# Mutations in a minibinder against ribosomal protein uL18

The target was the bacterial large ribosomal subunit protein uL18.

Target sequence: MKDKIEKRLRRKAHIKKVMKNNTKPRLCVFKSLNNIYAQVFSPDNNVLAQASSLSKGIKEKIKGHSGNVEAAKIVGMEIAELCKQKSIIDVAFDRNGYIYHGRVKALADAARENGLNF

Starting binder sequence: DDDDEGMMATVVSANGREYTGDVVYAEYRGRLRAAVMVPVNDPPLPYLLRRSGRLYRRNSNRPAFRVRSRRMLRLILRQLERVARRRGYRQ

Modelled complex:
């Protein structure tokens, strides 16, 4: 009986966390061998900000390879700047099923270093 | 990062315009999905691929594009299955 009450409390806390995250914009990452993309979606799935290694202003900053860790850092810096311009600071990071390392981690670290909270 | 294959797809809009974009594999609602980063916008937006070859914006039931080639569709779907297994998805 007491174990049943504790399980309900754990589930309630988990549901509340999920609901809280559903009210924030989401920073989503997409990547291919050649490029990396960052997009920030509203809870209603409208695009609030986007940056990629293909964007002209970003592409010119990337020396050599658009699919490397340096490109991911630049994209992360840019998405954070765009978000700040719209007063978006608190986001949920969505790695889209990618492992959190390499280019994905570099993008996320750069976004945090440039003012996004997640 | 060896998760991605360097695949691009040509897709066709309802009015016959063609676009070529990166094929990406990303999670949506607990499943790994293929999408094409279609450069109808700058930067490109993801359009989610269904097995019919039709491509959809998030939260839309209206197809926006179709993969032009059945051969390319088959290659994308095979690659999706390989990436899903590698990343631990059951599909």

All structures and effects on binding were computed, and none was tested by experiment.

## Round 1: D22W/P43E

In the starting design, the first template, D22 hydrogen-bonded to target S32, N35 and Y37, while P43 rested on target Q50 and A51. D22W/P43E left the binder's predicted hold far looser. No reliable binding pose emerged. Losing the aspartate's hydrogen bonds was a plausible cause, but the two mutations were not separated.

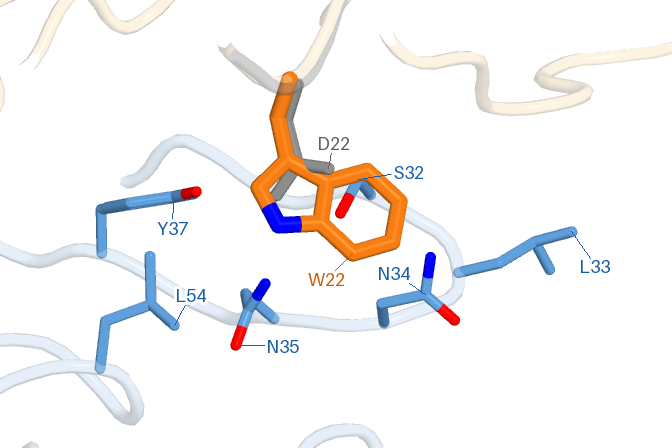
D22W overlaid on the template's pose, with the old side chain gray, the new one orange, and target residues including S32, N35 and Y37 blue. Each close-up shows one of several predicted models, with close polar atoms joined by dashes; the description keeps to bonds found in a majority of the models.

## Round 2: D22Y

D22Y alone replaced the aspartate linking target S32, N35 and Y37. The predicted result was a large loss in affinity. The binder could not be placed with confidence, suggesting that a bulky phenol could not replace a compact carboxylate among these hydrogen-bond donors.

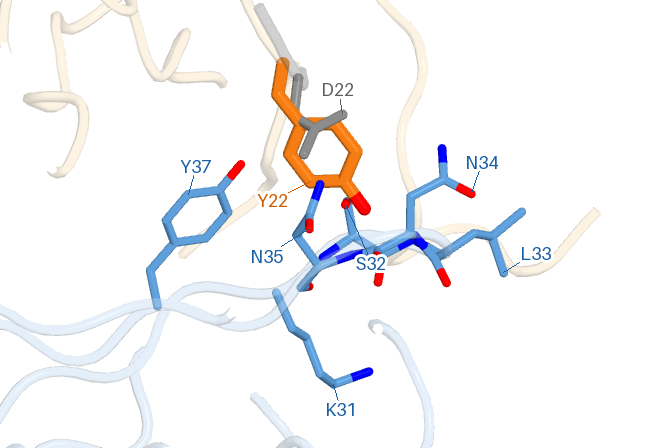
D22Y overlaid on the template's pose, near target S32, N35 and Y37.

## Round 3: D4W/A26Y

Binder D4, in the N-terminal loop, formed salt bridges with target K31 and R103, and A26, in the second strand, touched target F30 and N96. Upon D4W/A26Y, the complex was predicted to form about as readily, and the template was kept. W4 made no lasting contact, while Y26 retained both partners, although binder E27 and P44 lost backbone hydrogen bonds. The larger ring may have offset these losses.

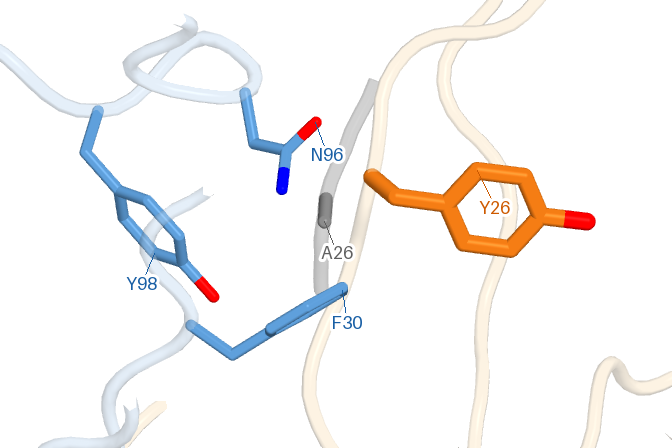
A26Y beside target F30, N96 and Y98.

## Round 4: P43R

P43R replaced the fourth-strand proline lying against target Q50 and A51. It was predicted to enhance binding and was carried into the template. R43 still packed against Q50, and binder R58 gained contact with target F41. No new salt bridge appeared, so the benefit may have come from a subtle resettling of the binder.

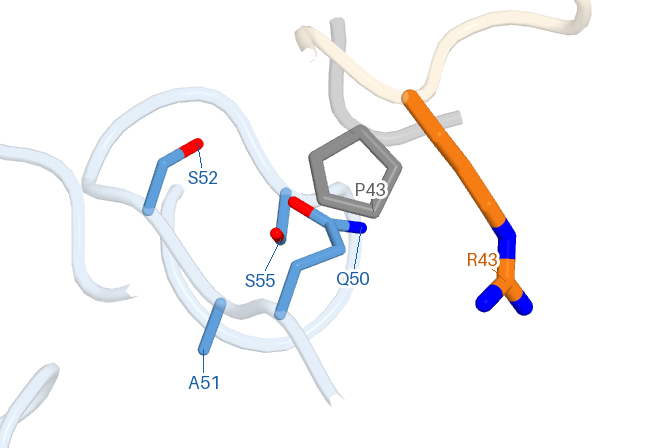
P43R beside target Q50, A51, S52 and S55.

## Round 5: G6S/A35S

Binder G6, in the N-terminal loop, only grazed target L33, and A35, in the third strand, had no consistent target contact. Relative to the template, G6S/A35S strongly favored complex formation in the model, and both mutations joined P43R. S6 and binder D4 now packed against L33, and binder E5 formed a backbone hydrogen bond with it. D4 also showed the salt bridge to target R103 seen in the starting design. A better-seated loop was the likely explanation, although S35, still without steady contact, could have helped indirectly.

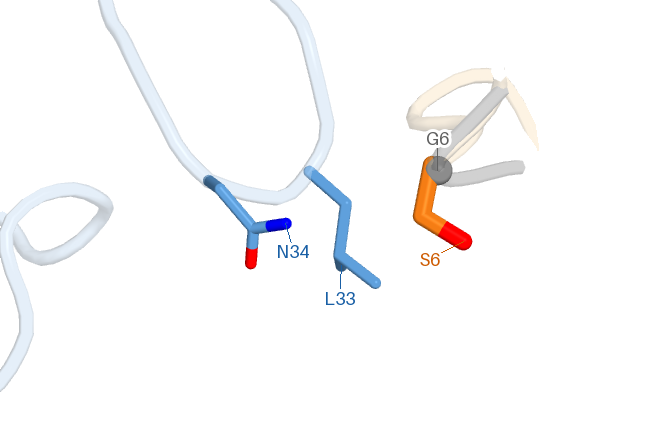
G6S beside target L33 and N34.

## Round 6: R87Y

R87, in the binder's helix, lay against target Y98. R87Y was flagged for a large predicted affinity loss. The model found no dependable pose. A rigid ring perhaps could not reproduce the packing of arginine's long, flexible, positively charged side chain.

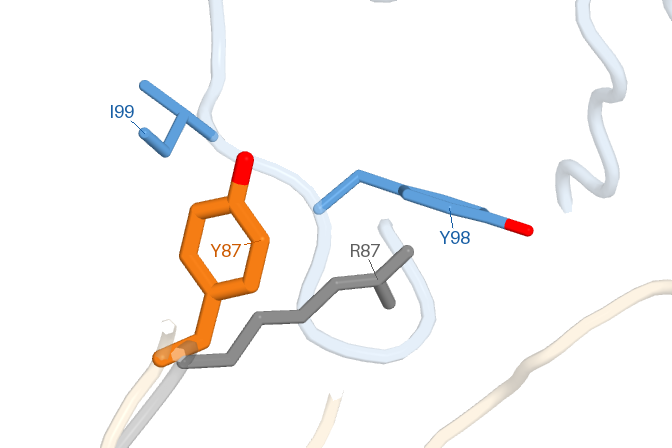
R87Y overlaid on the template's pose, near target Y98 and I99.

## Round 7: M37R/P46V

Binder M37, in the third strand, covered target F30 and Y37, and P46, in the fourth, met target F30, Q39 and F41. M37R/P46V left the modeled grip much weaker than the template's. The binder's placement became uncertain. Burying a charge among aromatic rings may have been costly, but the valine could also have been responsible.

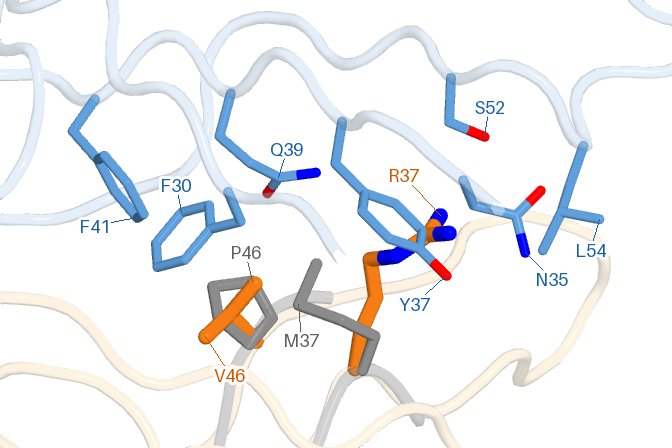
M37R/P46V overlaid on the template's pose, near target F30, Y37, Q39 and F41.

## Round 8: R87E

R87E reversed the charge of the helix residue touching target Y98. The calculation pointed to a large loss in affinity. Again no trustworthy pose was obtained. Together with R87Y, this suggested a need for arginine's reach or charge, possibly for a cation–π interaction.

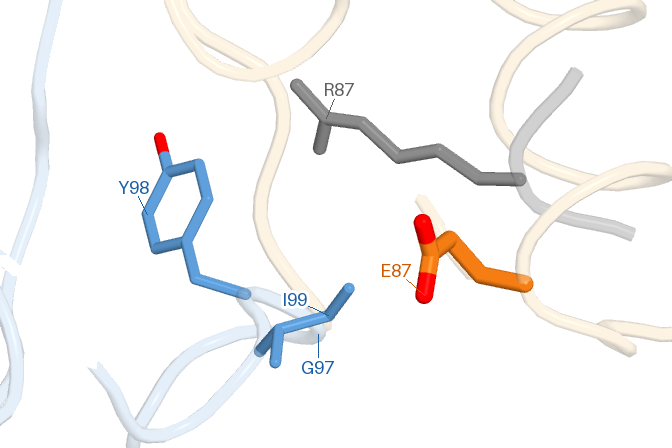
R87E with target G97, Y98 and I99.

## Round 9: D4N/A26L

In the template, D4 touched target K31, S32 and L33 and paired with the charges of K31 and R103. Binder A26 now reached target Y98 as well as F30 and N96. Upon D4N/A26L, the modeled complex formed far less readily. N4 kept only L33, L26 lost Y98, and binder E5 lost its backbone bond. Either mutation could have been responsible, and since round 3 tolerated losing the D4 salt bridges, those alone were an incomplete explanation.

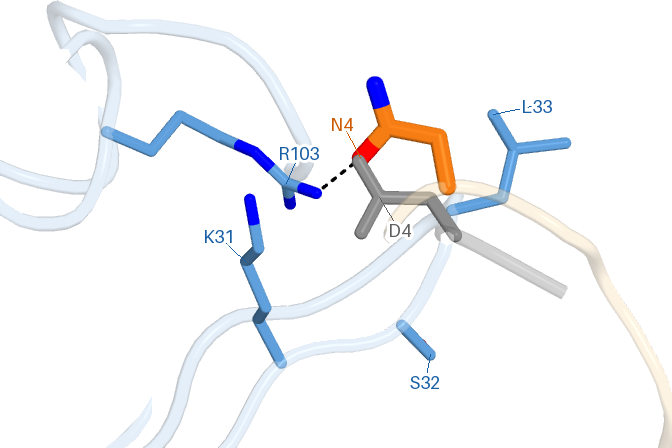
D4N beside target K31, S32, L33 and R103.

## Round 10: D22R

D22R placed a long cation where aspartate had bonded to target S32, N35 and Y37. It was predicted to reduce binding sharply. As with tryptophan and tyrosine, no convincing pose remained, consistent with a site suited to a short hydrogen-bond acceptor.

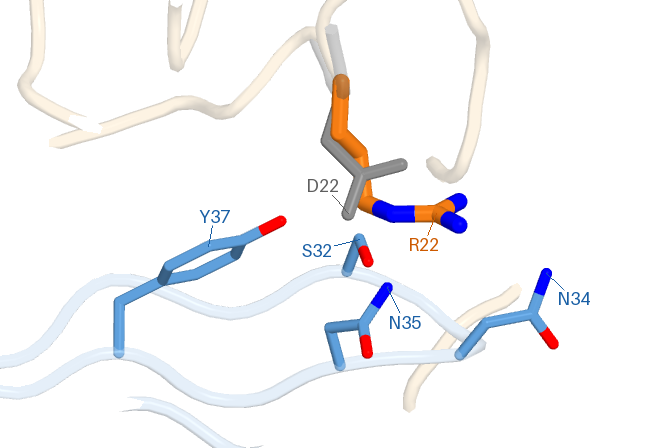
D22R overlaid on the template's pose, near target S32, N34, N35 and Y37.

## Round 11: E5F

Binder E5 was hydrogen-bonded to target L33, backbone to backbone. E5F seemed to leave predicted complex formation essentially unaffected, and the template was retained. F5 made the same bond, so the side chain probably mattered little here.

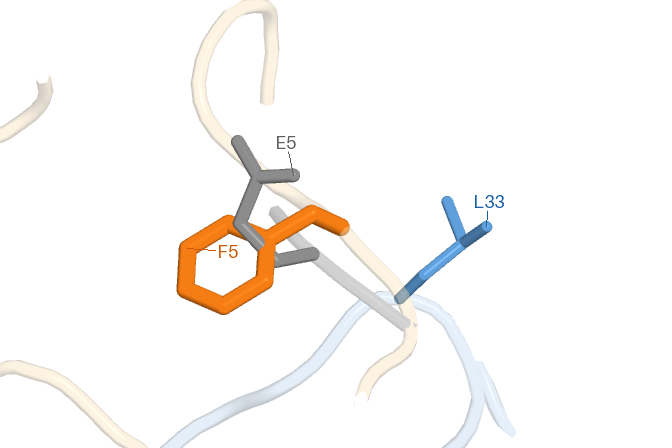
E5F beside target L33.

## Round 12: A26N/N59H

Binder A26 sat against target F30, N96 and Y98, while the binder's loop residue N59 touched target N45 and hydrogen-bonded to N46. The prediction flagged A26N/N59H as a large affinity loss. N26 no longer reached Y98, and H59 kept N45 but lost the bond to N46. The backbone bond from binder E5 also disappeared. Either site could have accounted for the decline.

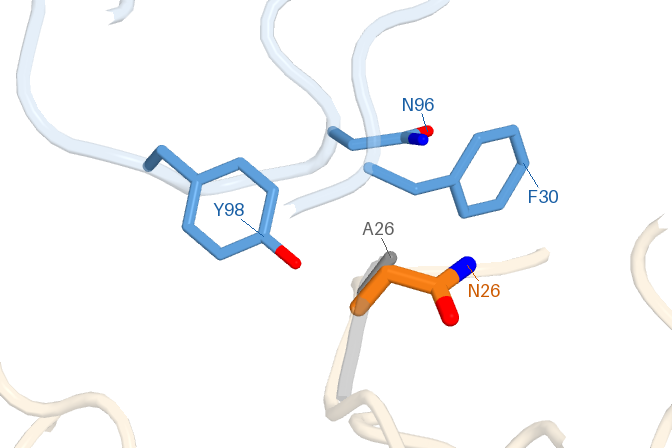
A26N beside target F30, N96 and Y98.

## Round 13: A26Q/R43E

A26Q/R43E changed the alanine facing target F30, N96 and Y98 and the arginine resting on target Q50. It left the expected hold on the target much looser. Q26 retained only F30, E43 merely brushed Q50, and binder D4 lost its salt bridge to target K31. Poorer packing at both sites probably contributed, in unknown proportions.

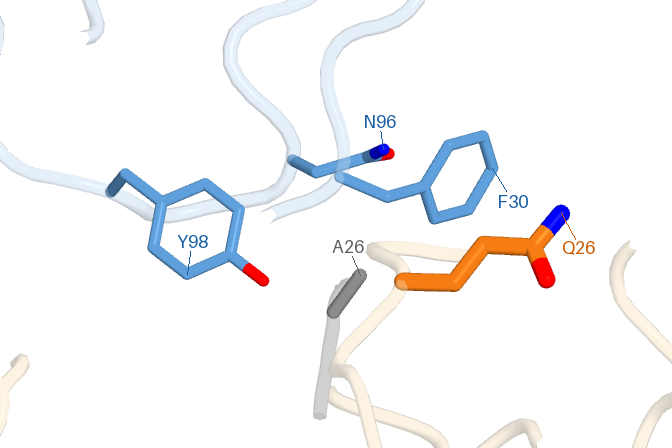
A26Q beside target F30, N96 and Y98.

## Round 14: A26E

A26E altered only the alanine contacting target F30, N96 and Y98. The computed outcome was a steep loss in affinity. E26 lost Y98, binder E27 lost its backbone bond to N96, and binder R58 left F30. A carboxylate probably suited this partly aromatic surface poorly. Size alone was an unlikely cause, because tyrosine had been tolerated alongside D4W in the starting design.

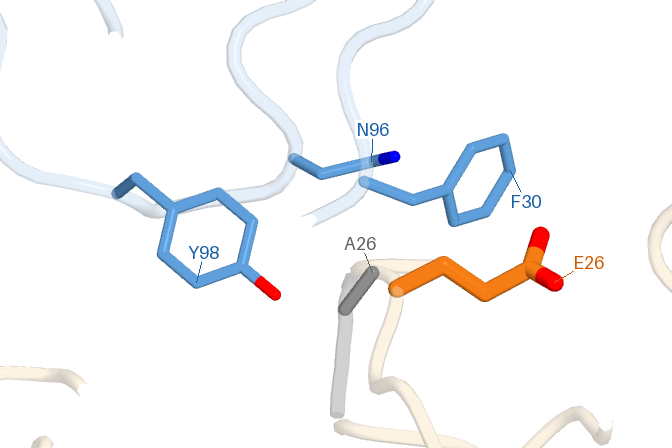
A26E beside target F30, N96 and Y98.

## Round 15: P46F

Binder P46 nestled against target F30, Q39 and F41. Upon P46F, the complex was predicted to form much less readily. The binder shifted, F46 kept only Q39, and binder D4 lost its salt bridge to target K31 and its packing on S32 and L33. New polar contacts elsewhere did not compensate. The phenyl ring apparently could not fit where the compact proline had sat.

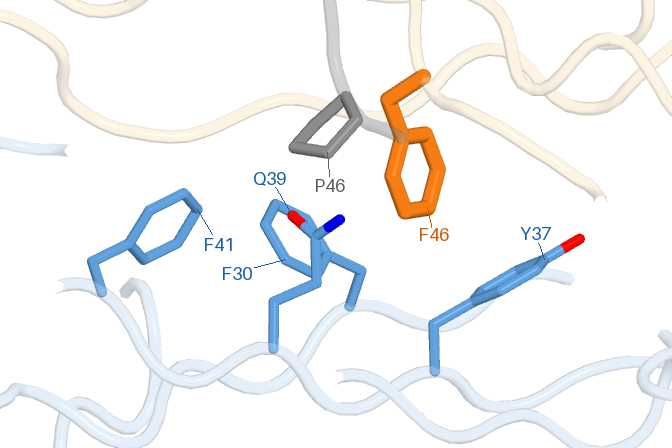
P46F beside target F30, Y37, Q39 and F41.

## Round 16: E27Y

Binder E27, in the second strand, packed against target N96 and shared a backbone hydrogen bond with it. E27Y was predicted to reduce binding greatly. Y27 touched target N96 and G97, but the backbone bond was gone and binder A26 lost target Y98. The ring may have pulled the strand out of alignment.

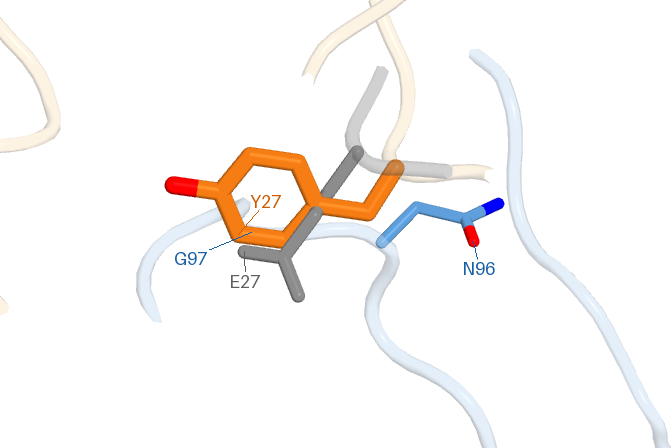
E27Y beside target N96 and G97.

## The design carrying G6S/A35S/P43R

The best design combined G6S/A35S/P43R and was predicted to bind far better than the starting design, with a confidently modeled interface.

Final binder sequence: DDDDESMMATVVSANGREYTGDVVYAEYRGRLRASVMVPVNDRPLPYLLRRSGRLYRRNSNRPAFRVRSRRMLRLILRQLERVARRRGYRQ

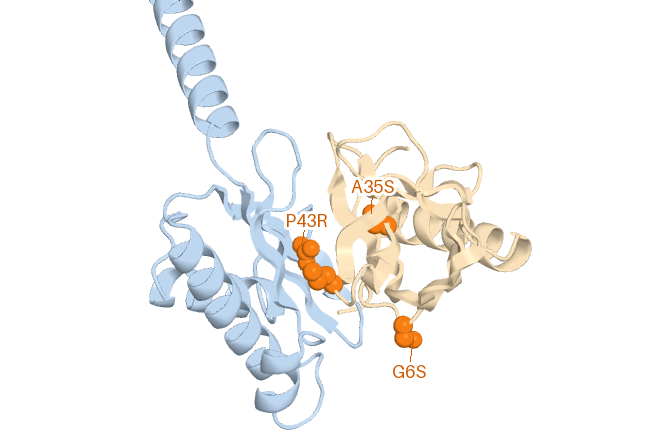
The whole final complex, with the target pale blue, the binder pale orange, and the side chains of G6S/A35S/P43R as orange spheres.

The predictions favored a short carboxylate at binder position 22, bonded to target S32, N35 and Y37, and arginine at position 87 against target Y98. Around target F30, they favored nonpolar packing from binder V24, A26, M37 and P46, although V24 was never varied and M37 never alone. Backbone hydrogen bonds from binder E5, Y25, E27 and P44 supported this arrangement. The gains came with arginine at position 43, beside target Q50, and with the serine pair at 6 and 35, which accompanied closer loop contact with target L33.

The predictions argued against aromatic or charge-reversed residues at binder positions 22 and 87, glutamate at 26, phenylalanine at 46 and tyrosine at 27. Leucine, asparagine and glutamine at 26 also fared poorly, though only in double mutants. Overall, the modeled target preferred side chains that fitted its surface while leaving the binder's backbone hydrogen bonds intact.